A lone tryptophan shares this helical site with a cluster of leucines, two histidines and a few charged side chains. The site belongs to an anti-sigma factor antagonist from Nonomuraea, possibly one domain of the full protein, and the binder is a nanobody of 114 residues.

Target sequence: MAGLILNNRPLPGGVLIVVSGEVDATNAGQLETYIIDHCRPGEHVVLDLSAMTFMDSHGLLALLHTHDFTHRHGADLHLAAVHPMPLRVLELAGIHWALNIHPDVRQASAAISASRHHGPSRRGRCEPDRQPGSG

Starting nanobody: QVQLVESGGGLVQAGGSLRLSCAASGSSISNYIVGWYRQAPGKQRELVAAISASGLTIYADSVKGRFTLSRDNAKNTVYLQMNSLKPEDTAVYYCNVHLNNDYWGQGTQVTVSS

Predicted starting complex, target first:
Amino acid sequence: MAGLILNNRPLPGGVLIVVSGEVDATNAGQLETYIIDHCRPGEHVVLDLSAMTFMDSHGLLALLHTHDFTHRHGADLHLAAVHPMPLRVLELAGIHWALNIHPDVRQASAAISASRHHGPSRRGRCEPDRQPGSG
Amino acid sequence: QVQLVESGGGLVQAGGSLRLSCAASGSSISNYIVGWYRQAPGKQRELVAAISASGLTIYADSVKGRFTLSRDNAKNTVYLQMNSLKPEDTAVYYCNVHLNNDYWGQGTQVTVSS
Repeated sequence: MAGLILNNRPLPGGVLIVVSGEVDATNAGQLETYIIDHCRPGEHVVLDLSAMTFMDSHGLLALLHTHDFTHRHGADLHLAAVHPMPLRVLELAGIHWALNIHPDVRQASAAISASRHHGPSRRGRCEPDRQPGSG
Repeated sequence: QVQLVESGGGLVQAGGSLRLSCAASGSSISNYIVGWYRQAPGKQRELVAAISASGLTIYADSVKGRFTLSRDNAKNTVYLQMNSLKPEDTAVYYCNVHLNNDYWGQGTQVTVSS
């Protein structure tokens, strides 16, 4: 069985985690623990999956755990460069639409920069009105 | 510390339905993933379904389309609706909450007769 190799580096607004190898029951817990250990509260997680060639249902569960972890801390999980086989697994599970999937790390990085700065205020309308008409 | 109690198991004819419940006490499970696993005699425990805090679900291929997982956070409870049951679904079903560690219930027996 191929080993699992994990690396990380910071991104503006998050952390990049590079996943290499195959994810299954024997190492999905290692993947989950690694992500949690290297993620700061409020920071987005980008997984570079360009070298992850296989994933089974245990990998799916690890991604779901990570998704919940990031949401609990005010951030999102993003997946970059997903190979066709793992992407098919996500699609068959029906969760691909709920995960932020990008063609590459550059696009994922751009998305977390925009997402991080969604202001604290609600924007109903866009327009700086002339004068507040009411009180 | 969380305590998990499964209920709703029993004997049912093939093609029938059962609804399992996993009631949690001691701590809220609303922010955590809850899973259902099953173990038939002589087999390894296997994942059946899991639901995230946000309501995302995953299912084992063998139960997809027949089982539906849901949560009721106000009752601190997760439900597994099992339809179109087959003899192969016979097992002890366990609820799991993934916190810092995994917490397991004591299990509930499901027996599907042919």

Residues are numbered sequentially along each chain, not by an antibody scheme. All structures and binding effects here are computed rather than measured, and they may be mistaken. Each candidate makes one mutation in the current lead, which at first is the starting nanobody, and is compared with that lead.

What happens when an amide replaces a leucine in the nanobody's CDR2, as in L56N? The predicted effect is negative. The binder's Leu56 only grazes the target's Leu64 and Ala98, yet with asparagine there the complex has no reliable modelled arrangement. Both neighbors are nonpolar, so the amide may be giving up water without finding a hydrogen-bond partner.

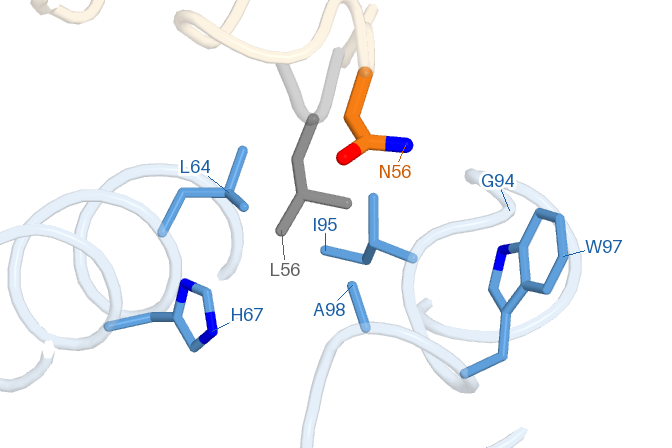
L56N near the target's Leu64, Ile95, Trp97 and Ala98, with the old side chain in gray, the new one in orange and target residues in blue. Only one of the repeated predictions is pictured each time, with dashes for its possible hydrogen bonds; the description keeps to bonds found in a majority of the models.

How does an aromatic ring fare at the same position, in L56Y? This candidate is inferior by the score. The light contacts of the binder's leucine with the target's Leu64 and Ala98 give way to an uncertain pose. Tyrosine offers plenty of nonpolar surface, but its long, rigid ring and hydroxyl may not fit the space beside these residues.

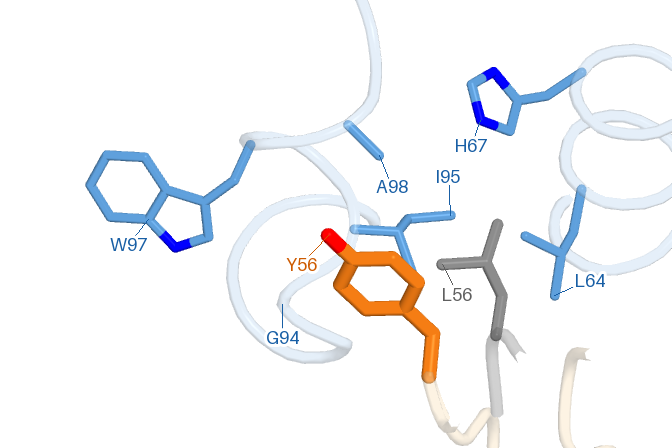
L56Y with the target's Leu64, His67, Ile95, Trp97 and Ala98.

What does one extra methyl group do in CDR2, with S52T? The calculation disfavors it. The binder's Ser52 rests against the target's Leu64, whereas the threonine version cannot be placed with confidence. Threonine keeps the hydroxyl but branches close to the backbone, which suggests that there is little room to spare here.

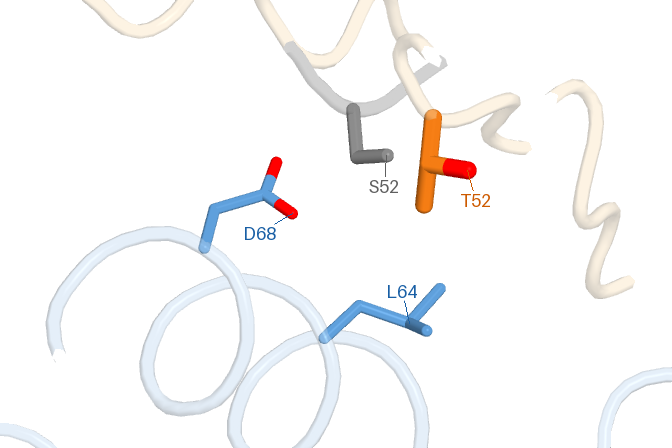
S52T beside the target's Leu64 and Asp68.

Does it matter where a side chain branches, as L56I asks? The predicted effect is about neutral, and the current lead stays. Isoleucine at binder position 56 trades leucine's glancing contacts with the target's Leu64 and Ala98 for packing against Ile95. It has the same size and oily character as leucine, so one nonpolar contact plausibly stands in for the others.

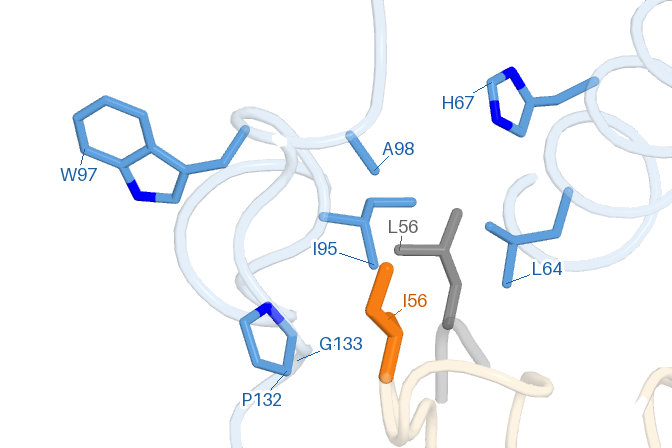
L56I among the target's Leu64, His67, Ile95, Trp97 and Ala98.

And the reverse exchange two residues along, I58L? By the score the two are about level, so the mutation is not kept. The binder's Ile58 lies against the target's Leu60, Leu61, Leu64 and Ile95. Leucine still meets all three leucines and loses only Ile95, apparently preserving enough of the hydrophobic packing.

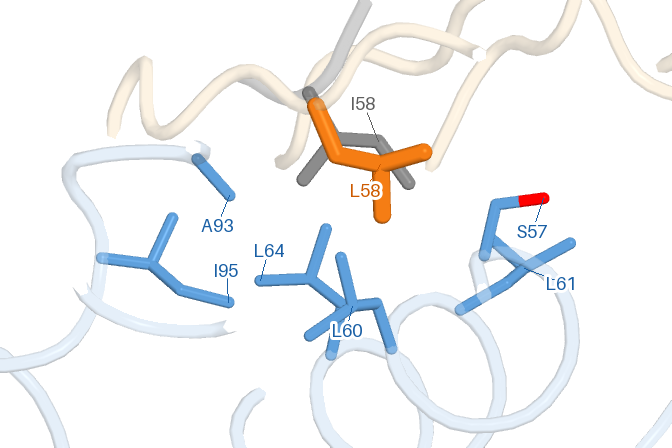
I58L facing the target's Leu60, Leu61, Leu64 and Ile95.

What follows when CDR3 exchanges a histidine for an asparagine, in H98N? The candidate is disfavored by the calculation. The binder's His98 forms a hydrogen bond with the target's Glu32 and lies against both Glu32 and His65; with asparagine, no dependable pose emerges. An amide can also donate a hydrogen bond, so the missing ingredient may be the reach or flat surface of the ring.

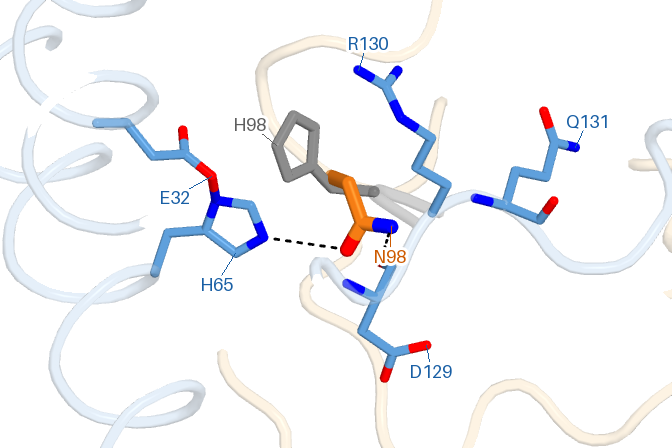
H98N near the target's Glu32 and His65.

How about a positive charge in CDR1, through I33R? Here the predicted effect is negative. The binder's Ile33 sits against the target's Leu64, His65 and Asp68, and the arginine version has no convincing placement. A salt bridge to Asp68 is conceivable, but arginine is probably too long for a position so close to the target's helix.

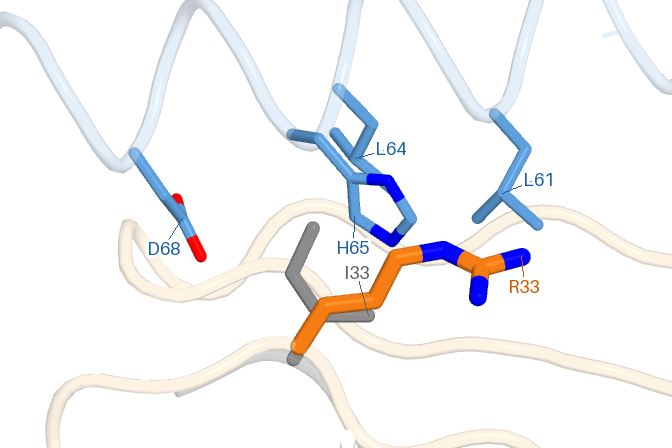
I33R laid onto the earlier design's pose, with the target's Leu61, Leu64, His65 and Asp68.

What does a tyrosine bring to CDR2 in I58Y? The result is inferior by the score. Where the binder's isoleucine nestles among the target's Leu60, Leu61, Leu64 and Ile95, tyrosine leaves the docking unresolved. Since leucine is tolerated here, the patch seems to suit a medium aliphatic side chain better than a broad ring with a polar tip.

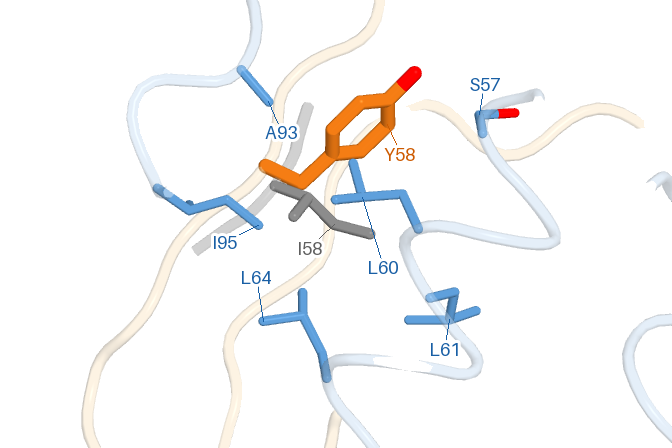
I58Y facing the target's Leu60, Leu61, Leu64 and Ile95.

What if CDR1 gives up a ring instead, with Y32L? The calculation shows no clear preference, and the current lead is unchanged. The binder's Tyr32 just brushes the target's Arg72, and leucine makes no lasting contact with the target. An aromatic ring can stack against arginine, but in this design the encounter seems too fleeting to count for much.

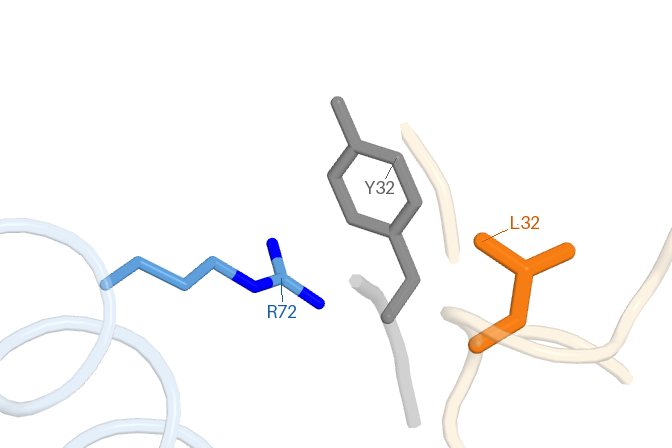
Y32L near the target's Arg72.

What comes of enlarging an alanine at the base of CDR2, as in A50F? Its predicted effect is negative. The binder's Ala50 makes only faint contact with the target's Leu61, and with phenylalanine the pose becomes unreliable. The chemistry matches a leucine neighbor, so size is the likelier problem: a faint contact need not mean there is room for a ring.

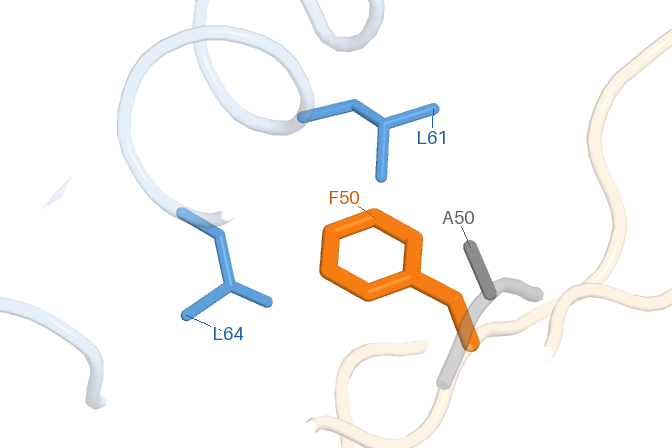
A50F beside the target's Leu61 and Leu64.

How does a threonine fare in CDR1, with I33T? The calculation strongly favors it, and it becomes the current lead. The binder's isoleucine leans on the target's Leu64, His65 and Asp68. Threonine drops the Leu64 contact, keeps His65, and makes two kinds of hydrogen bond to Asp68, from its side chain and from its backbone.

A likely reading is that isoleucine presses hydrocarbon against a carboxylate that needs polar partners. Threonine has a similar branched shape, but is smaller and supplies a hydroxyl. Arginine can donate hydrogen bonds too, so the position seems to call for a donor that is also short.

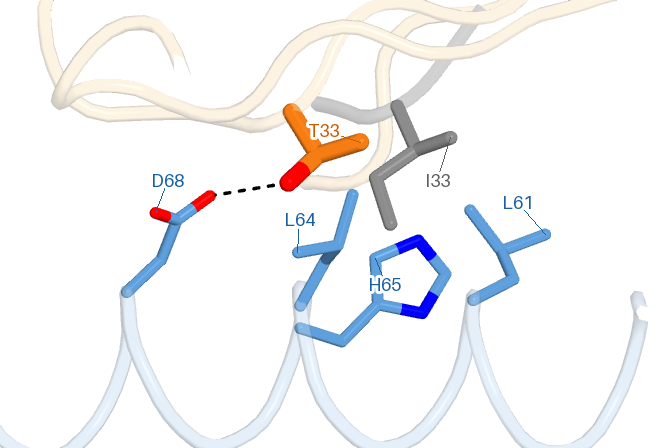
I33T with the target's Leu61, Leu64, His65 and Asp68.

With Thr33 in place, what does S52H do? It is far inferior by the score. The binder's Ser52 still touches the target's Leu64 in the current lead, but the histidine version finds no trustworthy pose. Both threonine and histidine are larger than serine, and crowding against the helix would account for both results.

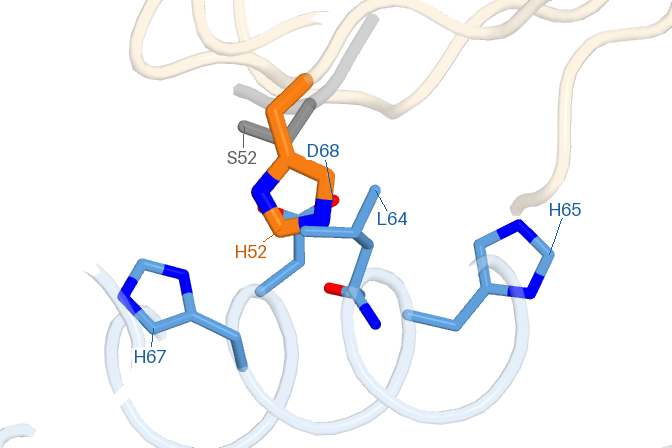
S52H beside the target's Leu64, His65, His67 and Asp68.

What about a tryptophan in CDR1, by way of N31W? The predicted effect is strongly negative. Like the asparagine it replaces, the binder's Trp31 lies against the target's Arg72 and hydrogen-bonds to it through its own backbone. These unchanged contacts do not explain the drop.

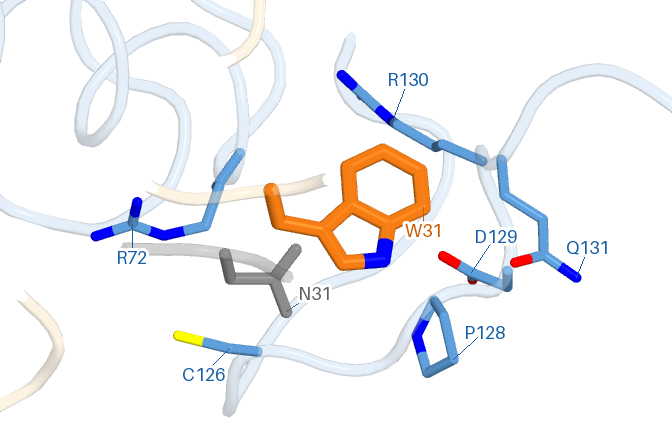
N31W near the target's Arg72, Pro128, Asp129 and Arg130.

What is one carbon worth in CDR2, when the mutation is L56V? This candidate is heavily disfavored by the calculation. In the current lead, the binder's Leu56 packs against the target's Leu64, Trp97 and Ala98, a fuller engagement than at the start. Valine keeps Leu64 and Ala98 and picks up Ile95, but loses Trp97.

The shorter side chain may simply fail to reach the tryptophan. Isoleucine is about neutral without that contact, but it is compared with the starting design, where leucine lacks it too. Together, the variants at this position point to an aliphatic side chain of leucine's size.

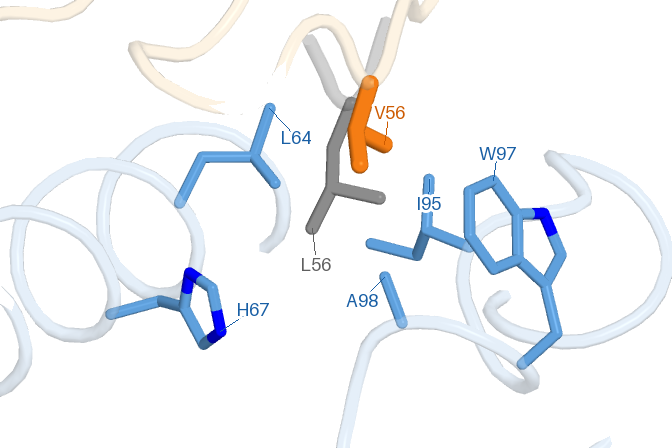
L56V among the target's Leu64, Ile95, Trp97 and Ala98.

What happens when CDR2 loses a hydroxyl, in S54A? The predicted effect is positive, and this candidate takes over as the current lead, carrying I33T+S54A. Serine and alanine at binder position 54 both merely skim the target's His67 and Asp68, so the contacts give no explanation. Perhaps the hydroxyl has no good partner, and removing it lowers the cost of shedding water.

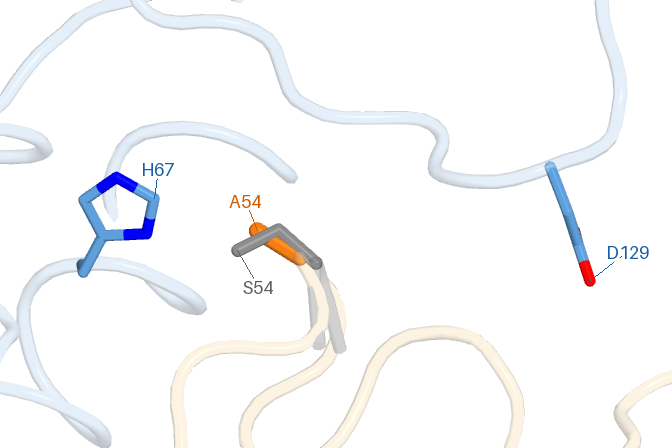
S54A near the target's His67 and Asp129.

What does lengthening an acidic side chain in CDR3 do, with D102E? The score is essentially unmoved, and the mutation is left behind. Neither aspartate nor glutamate at binder position 102 holds a contact with the target. Elsewhere, the binder's framework residue Leu47 gains packing against the target's Ser57, while the binder's His98 loses its packing on Glu32 and His65. These shifts may offset each other, or may be too small to matter.

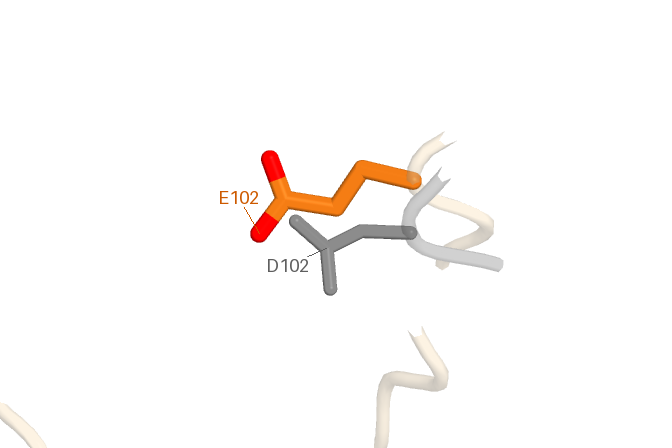
D102E, with no target residue close enough to be drawn.

How does S52H behave in the background of I33T+S54A? Its predicted effect is again strongly negative. The binder's serine keeps its contact with the target's Leu64, while histidine leaves the complex without a credible pose. The same result in two backgrounds supports the idea that space at this position is tight.

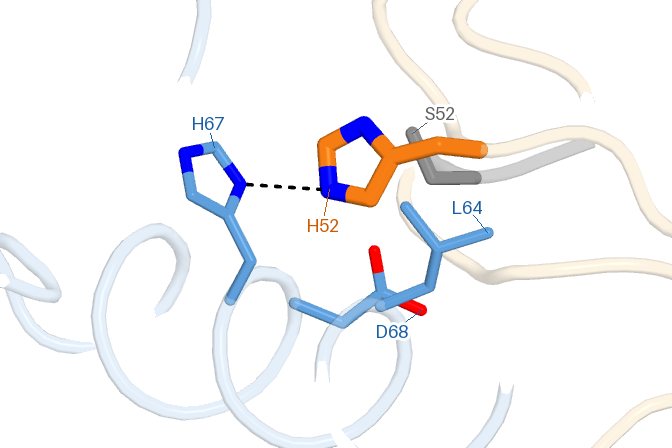
S52H beside the target's Leu64, His67 and Asp68.

And what of a lysine in CDR1, introduced by N31K? It is superior by the score and becomes the current lead. The binder's Lys31 packs against the target's Arg72 and makes a backbone hydrogen bond to it, just as asparagine does. Tryptophan keeps those contacts too, so they cannot account for the difference, and a lysine beside an arginine offers no obvious charge advantage. A flexible, water-friendly side chain may suit this spot better than a bulky ring, but that is conjecture.

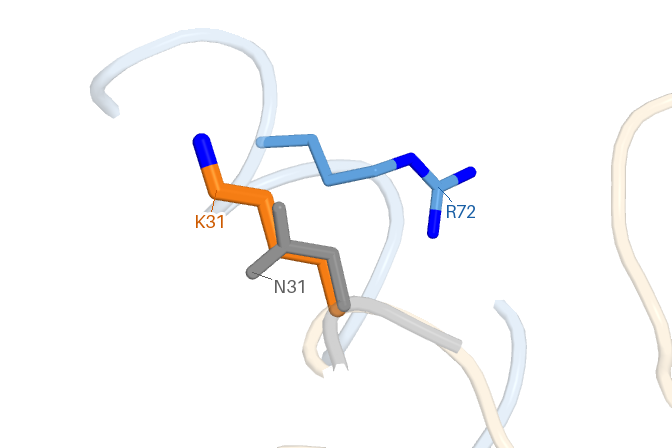
N31K beside the target's Arg72.

The best design overall carries N31K+I33T+S54A. The calculation favors it over the starting nanobody by a wide margin, and its interface is predicted with confidence.

Final nanobody: QVQLVESGGGLVQAGGSLRLSCAASGSSISKYTVGWYRQAPGKQRELVAAISAAGLTIYADSVKGRFTLSRDNAKNTVYLQMNSLKPEDTAVYYCNVHLNNDYWGQGTQVTVSS

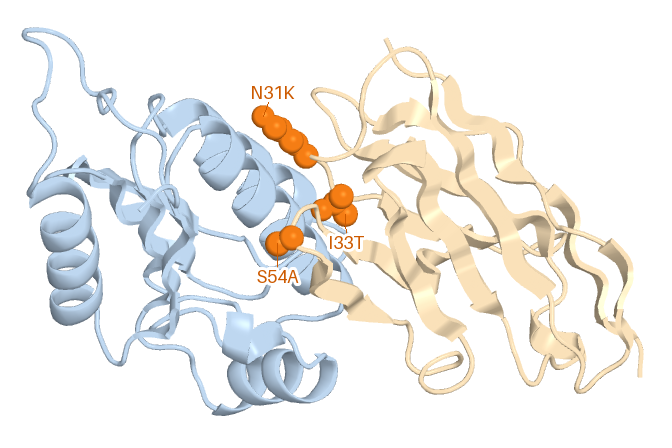
The whole final complex, with the target in pale blue, the binder in pale orange and the side chains that differ from the start as orange spheres.

So what does this target want from a binder? On its hydrophobic patch, the predictions favor medium aliphatic side chains: isoleucine or leucine at binder position 58 against the target's Leu60, Leu61 and Leu64, and leucine at binder position 56, reaching Leu64, Trp97 and Ala98. Nearby they favor small residues, namely the binder's Ala50, Ser52 and Ala54.

On the polar side, they favor well-placed hydrogen bonds. The largest predicted gain comes from the binder's Thr33, a short donor for the target's Asp68, which also bonds to the backbone of the binder's Ala53. The binder's His98 bonds to the target's Glu32 and His65, its Lys31 and Tyr32 meet the target's Arg72, and its framework Lys64 bonds to the backbone of the target's Leu92.

The predictions argue against tryptophan at binder position 31, arginine at 33, added bulk at 50 or 52, tyrosine at 56 or 58, asparagine at 56 or 98, and shortening Leu56 to valine. What they favor is a close match of size and polarity, with aliphatic groups on the leucine patch and a compact hydrogen-bond donor at the aspartate.